The target is a DUF7344 domain-containing protein from Halalkalicoccus.

Target sequence: MNTRTVPSGLSLDTVFRVLSERRKRHVLYALRGAEGNAMTVKQLARRVRELEGSGMDENALKRIAEDLRERHIPELVATDAVEYDERSETARYHSVPSLEEWLEHAEYKELGRVVS

Starting nanobody, numbered sequentially rather than by an antibody scheme: QVQLVESGGGSVQAGGSLRLSCAASGNILSFIRVGWFRQAPGKEREGVAALNTKNGITYYADSVKGRFTVSLDNAKNTVYLQMNSLKPEDTALYYCAARSKGSLGFWDHEEAYDYWGQGTQVTVSA

Computed backbone of the complex, before any changes:
């Protein structure tokens, strides 16, 4: 009997591709630390600005939000580690074991935070 | 056209197990996500579990995590929901739902799915 199950989780190549990009890491840190693992794009852009130290320029906030909508969120959704609801413009992190372990380590090394 | 048919419902004592099946009239892999929902009497329909067909990533409601398992058997063109350690509060009409294309939305939201089965009753006695 040779029953195959669909593999669960992300390939290691996908995990490293996601984690190699600073903005995607920041998005994942922000969502993972949020209540319900979810933020609107506007909330997310503000948190990313804080993590990246981009200053209080309103144009920086708009550029981050645009980049999130057009690139980072769609790419993270394609990995299924993030879900996105277009109507509410809300992104939600989905904890995938294969990504979660690496993400937790990356956050510790990059920000010095212990994830709870 | 596209049809989803649930089966495997029934009555069971608390602590028991059931396996629900969702069979599709077309190729199950043509969907990008298959989900399970349930509706208890007097309550809104809620998401229970879902599976993304391309990479096998699964989603579970907190109330069923660790007890229920969603899986895909491509050879049988069927998605299963294995329900273990059943509780009386799991009593509900269970629906299979599928998304064929486009953006996925939230796995536990009804509007993220295009096709729905008729439902199969699960009853768990104390």

All structures and binding outcomes here are computed, not measured.

## Trial 1

Problem: In the binder's CDR3, D108 forms a salt bridge with target R92, and E111 grazes target R87. Would D108E + E111D make predicted binding worse or better?

Solution: Better, making this the best design so far. Binder E108 keeps the R92 bridge despite lying near the target's acidic E83, and binder D111 now bridges to R87. The added charge pair probably helps, though neither mutation is tested alone.

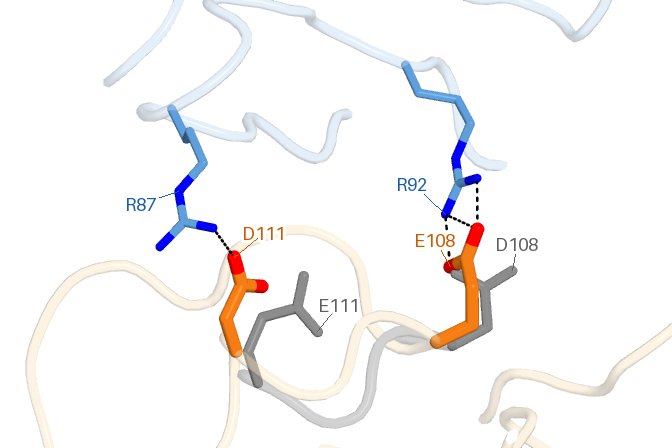
D108E + E111D beside target R87 and R92, with old side chains gray, new ones orange and target residues blue. Dashes in these pictures mark polar contacts in a single prediction; the text goes by what most predictions agree on, which may be fewer bonds.

## Trial 2

Problem: Binder L104 (CDR3) brushes target D80, while binder T53 (CDR2), K101 and E110 (CDR3) make no lasting contact. Should T53A + K101P + L104M + E110P be expected to bind worse than the best design so far?

Solution: No, it should bind better, and all four mutations carry forward. Binder M104 rests against target P74 and Y84, while positions 53, 101 and 110 still make no contact. Binder R33 gains a salt bridge to target D80, and binder G105 a backbone hydrogen bond to Y84, although binder S103 loses its bond to target E86. Flexible methionine may fit better and the prolines may stiffen CDR3, but their contributions cannot be separated.

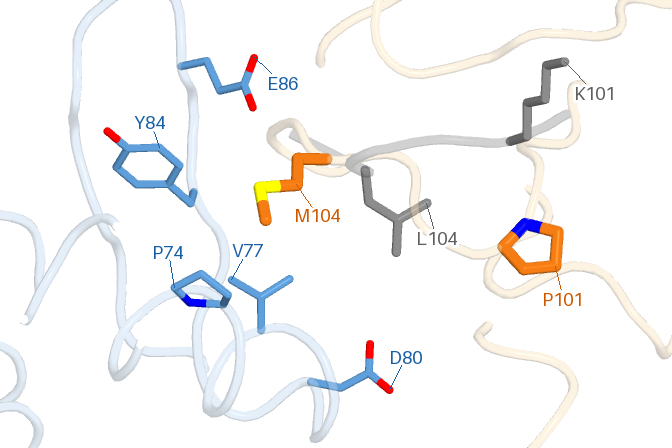
L104M and K101P with target P74, D80, Y84 and E86.

## Trial 3

Problem: Binder I57 (CDR2) nestles against target G9, L10 and V96. Is I57T predicted to strengthen or weaken binding?

Solution: It is predicted to weaken it greatly, and is discarded. Threonine lies against target H94 instead, and binder T58 loses its backbone hydrogen bond to H94. The smaller, more polar side chain probably cannot fill this nonpolar patch.

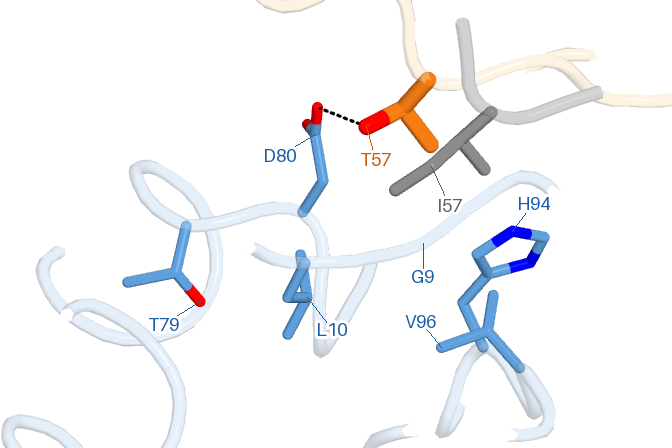
I57T among target G9, L10, H94 and V96.

## Trial 4

Problem: Binder N52 (CDR2) hydrogen-bonds to target D80. In CDR3, G105 pairs with the backbone of target Y84, F106 lies against target E83, Y84, D85, T90 and R92, and E108 bridges to R92. Can N52D + G105T + F106P + E108D be regarded as beneficial for predicted binding?

Solution: No, it is highly detrimental and is dropped. No reliable bound arrangement emerges. Losing the aromatic ring or placing an acid beside target D80 could be responsible, but no single mutation can be blamed.

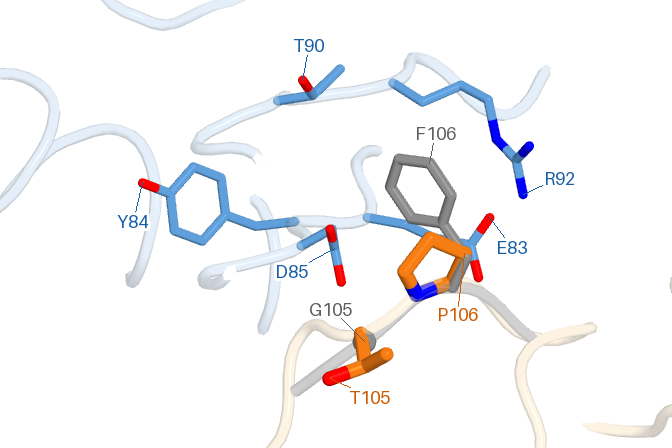
F106P and G105T overlaid on the earlier design's pose, near target E83, Y84, D85, T90 and R92.

## Trial 5

Problem: Binder I57 covers target G9, L10 and V96, and binder F106 covers the target strands around Y84 and R92. Would I57T + F106E make modelled binding worse or better?

Solution: Far worse, so the pair is rejected. The binder cannot be placed with confidence. Both mutations remove hydrophobic bulk, but I57T is already damaging alone, so the share of F106E is unclear here.

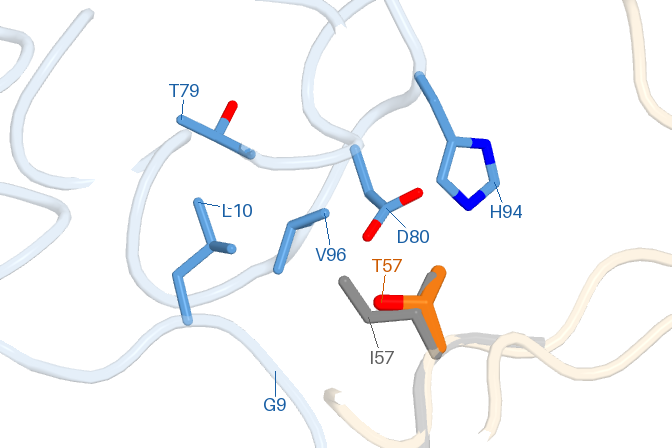
I57T overlaid on the earlier design's pose, near target G9, L10 and V96.

## Trial 6

Problem: Binder N55 (CDR2) hydrogen-bonds to target D80 and, backbone to backbone, to target G9. Should N55K be expected to bind worse than the best design so far?

Solution: Yes, worse, and N55 stays. Lysine forms a salt bridge with D80 and a hydrogen bond to the backbone of target A78, but the G9 bond disappears. Compact asparagine may simply fit better, despite lysine's complementary charge.

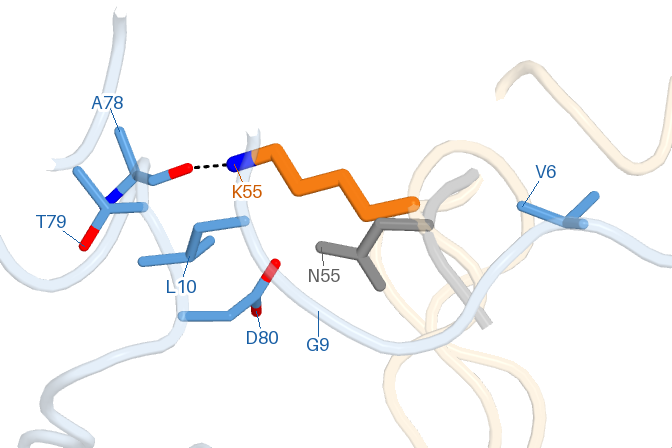
N55K with target G9, A78 and D80.

## Trial 7

Problem: Binder I57 sits on target G9, L10 and V96. Is I57D predicted to strengthen or weaken binding?

Solution: It is predicted to weaken it, and is set aside. Aspartate retains only V96. Binder N55 settles against G9 but loses its hydrogen bond to target D80, and binder T58 loses its bond to target H94. A charge probably suits this nonpolar patch poorly, though the contacts do not explain why threonine fares worse still.

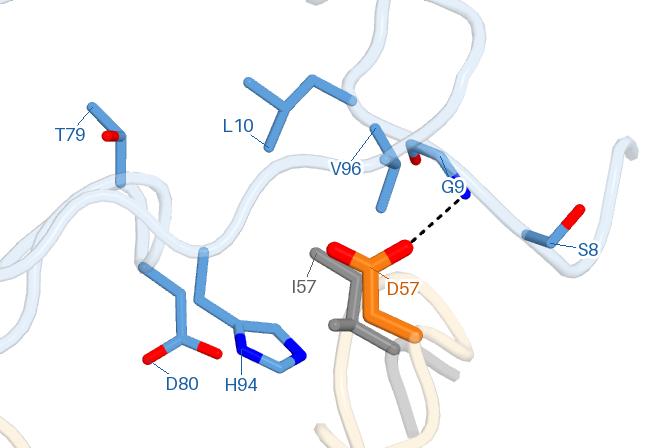
I57D among target G9, L10, D80, H94 and V96.

## Trial 8

Problem: The ring of binder F106 spans target E83, Y84, D85, T90 and R92. Can F106E alone be regarded as beneficial for predicted binding?

Solution: No, it is severely detrimental and is not kept. This mutation by itself leaves no dependable model of the complex. Glutamate could in principle pair with R92, but it gives up a broad nonpolar face and brings negative charge toward E83 and D85, which likely explains the result.

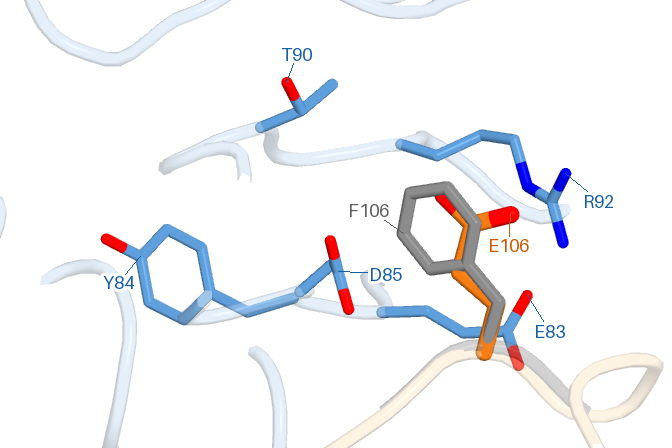
F106E overlaid on the earlier design's pose, near target E83, Y84, D85, T90 and R92.

## Trial 9

Problem: Binder G56 (CDR2) and G105 (CDR3) make backbone hydrogen bonds with target S8 and Y84, respectively. Would G56E + G105D make predicted binding worse or better?

Solution: Worse, so both glycines stay. Binder E56 has no lasting contact. Binder D105 keeps the Y84 bond but sits near the target's acidic D85. The lost bond, charge repulsion or both may be responsible.

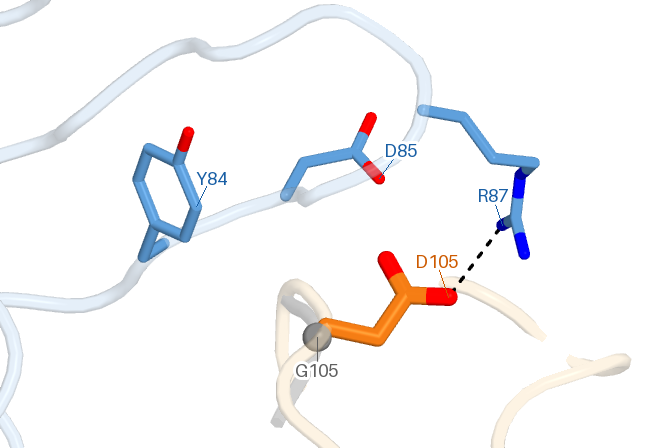
G105D beside target Y84, D85 and R87.

## Trial 10

Problem: Binder G56 bonds to target S8, and neighboring I57 contacts target G9, L10 and V96. Should G56E + I57N be expected to bind worse than the best design so far?

Solution: Yes, worse, and it is discarded. Binder E56 again loses S8, binder N57 only skims target G9, D80, H94 and V96, and binder N55 loses its bond to D80. The result fits a preference for a hydrophobe at position 57, although G56E may contribute.

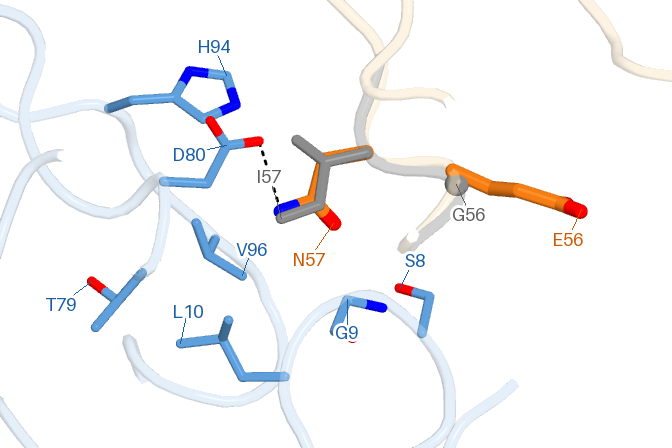
G56E + I57N near target S8, G9, D80, H94 and V96.

## Trial 11

Problem: Binder G56 hydrogen-bonds to target S8, while binder F106 rests on the target surface around Y84 and R92. Is G56L + F106H predicted to strengthen or weaken binding?

Solution: It is predicted to weaken it sharply, and is dropped. No trustworthy binding geometry appears. Histidine is aromatic but smaller and more polar than phenylalanine, and leucine may strain a loop suited to glycine. Either could matter.

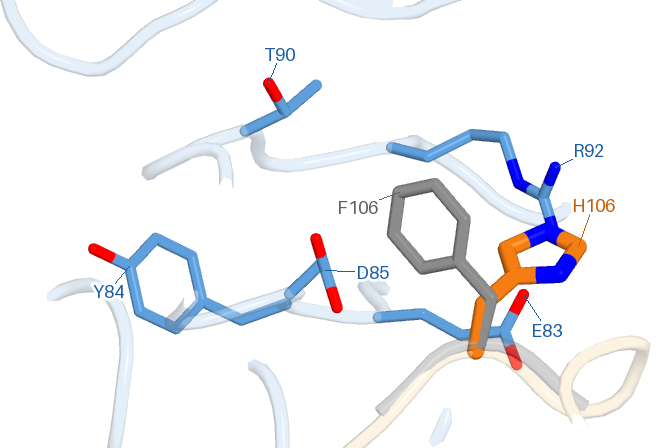
F106H overlaid on the earlier design's pose, near target E83, Y84, D85, T90 and R92.

## Trial 12

Problem: In CDR2, binder G56 bonds to target S8 and binder Y59 leans on target H94. Can G56S + Y59E be regarded as beneficial for predicted binding?

Solution: No, it is detrimental and is rejected. Binder S56 only grazes target P7 and S8. Binder E59 touches and hydrogen-bonds to H94, but binder T58 loses its own bond there. The new bond apparently cannot offset the lost backbone bonds.

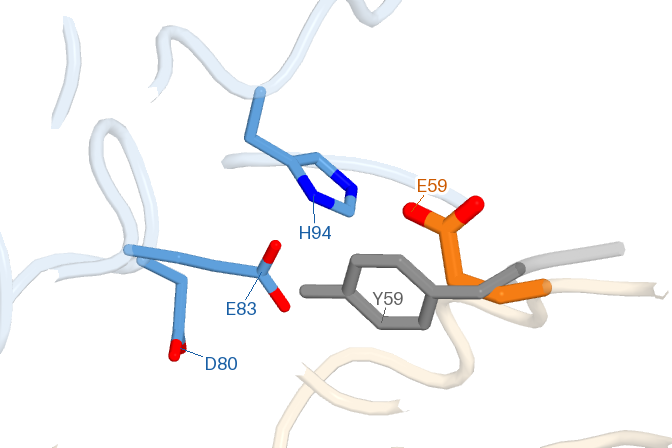
Y59E with target D80, E83 and H94.

## Trial 13

Problem: Binder M104 contacts target P74 and Y84, and binder F106 contacts target E83, Y84, D85, T90 and R92. Would M104L + F106H make modelled binding worse or better?

Solution: Far worse, so neither is kept. The binder's placement is again uncertain. Earlier designs bind in the models with L104, making F106H the likelier cause, though it is not isolated.

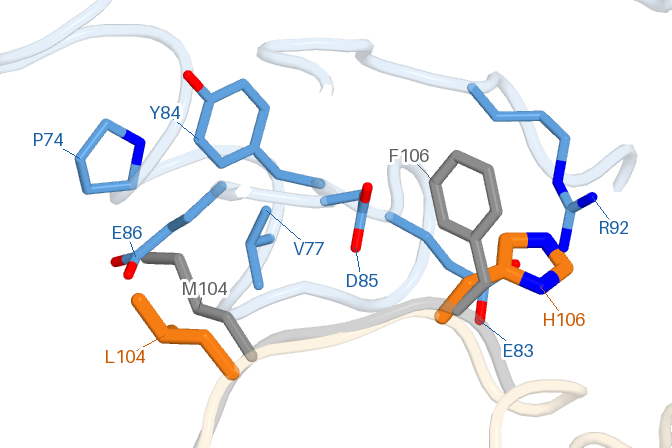
M104L + F106H overlaid on the earlier design's pose, near target P74, E83, Y84 and R92.

## Trial 14

Problem: Binder R33 (CDR1) forms salt bridges with target D80 and E83. Binder W107 (CDR3) lies against E83 and bonds to it through the backbone. Should R33Y + W107L be expected to bind worse than the best design so far?

Solution: Yes, much worse, and it is set aside. Binder Y33 touches and hydrogen-bonds to D80 but cannot form salt bridges, and L107 keeps only the backbone bond. Binder I57 slips from target G9 and L10 toward H94, and binder T58 loses its H94 bond. Removing both the positive charge and the large ring probably unsettles the wider interface.

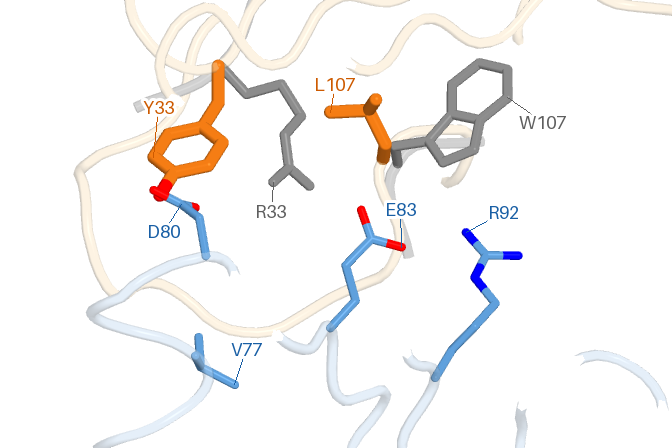
R33Y + W107L with target D80, E83 and R92.

## Trial 15

Problem: Binder A53 (CDR2) has no lasting contact with the target. Is A53P predicted to strengthen or weaken binding?

Solution: It is predicted to strengthen it, giving a new best design so far. Proline makes no contact either, so its effect is presumably indirect. Its ring restricts the backbone and may hold CDR2 in a favorable shape.

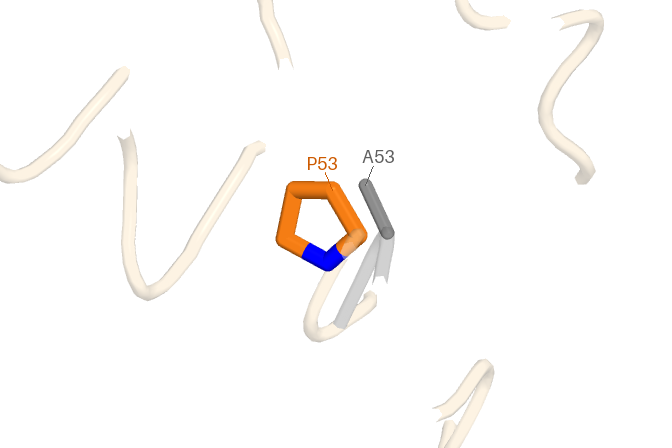
A53P, with no target residue close enough to draw.

## Trial 16

Problem: Binder K54 (CDR2) makes no persistent target contact. Can K54S be regarded as beneficial for predicted binding?

Solution: No, it is about inconsequential, and K54 stays. Serine merely brushes target V6, suggesting that neither side chain contributes much.

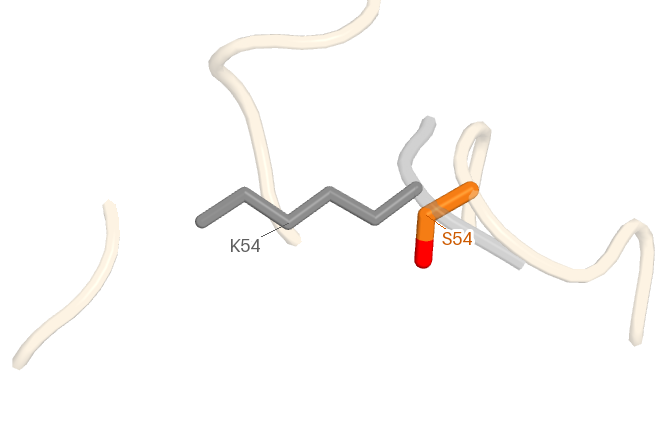
K54S, with no target residue near enough to show.

## Trial 17

Problem: In the best design so far, binder N55 and Y59 both hydrogen-bond to target D80, and Y59 also lies against target E83 and H94. Would N55H + Y59R make predicted binding worse or better?

Solution: Worse, so it is not adopted. Binder H55 loses the D80 bond but touches target L10 and T79 and pairs with the backbone of G9. Binder R59 bridges to D80 and E83 and hydrogen-bonds to H94 and the D80 backbone. These favorable-looking contacts do not explain the decline.

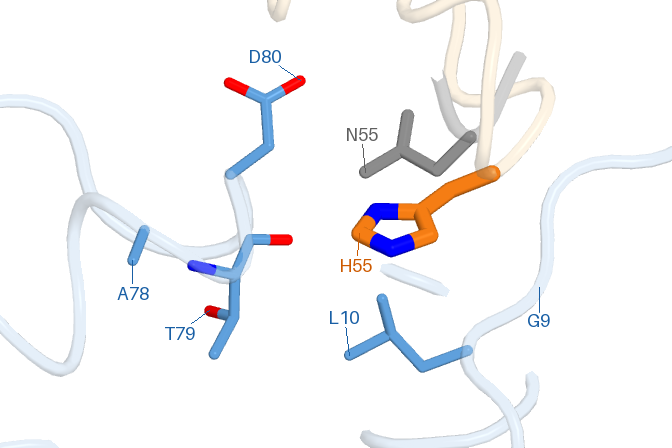
N55H among target G9, L10, T79 and D80.

## What the predictions favor

The overall best design comes from trial 15 and carries T53P + K101P + L104M + D108E + E110P + E111D. Its interface is confidently modelled, and it is predicted to bind far better than the start.

Final sequence: QVQLVESGGGSVQAGGSLRLSCAASGNILSFIRVGWFRQAPGKEREGVAALNPKNGITYYADSVKGRFTVSLDNAKNTVYLQMNSLKPEDTALYYCAARSPGSMGFWEHPDAYDYWGQGTQVTVSA

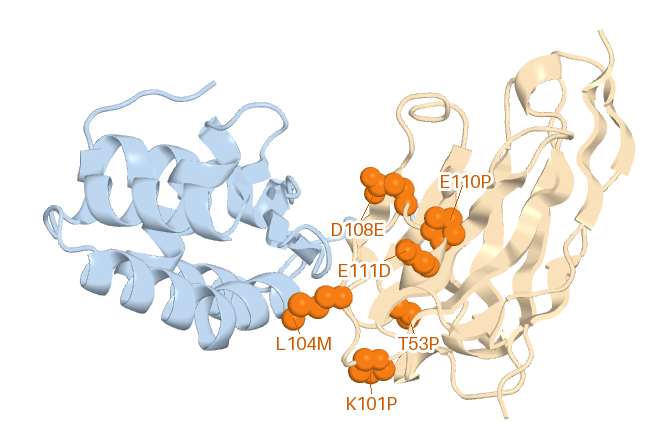
The final complex, with the target pale blue, the binder pale orange and side chains that differ from the start as orange spheres.

The predictions favor two hydrophobic anchors on the binder: I57 on target G9, L10 and V96, and F106 on the target strands around Y84 and R92. Binder M104 and W107 add packing against target P74, Y84 and E83.

Around these, the models favor positive binder R33 facing target D80 and E83, and acidic binder E108 and D111 facing target R92 and R87. Neutral binder N52, N55 and Y59 hydrogen-bond to D80, while binder T58, G105 and W107 supply backbone bonds. Proline at binder position 53 helps without touching the target.

The predictions argue against polar or charged replacements for either anchor and against exchanging binder N55 for lysine, even to gain a salt bridge. Replacing binder G56 or G105 also looks risky, although that evidence comes only from combined mutations.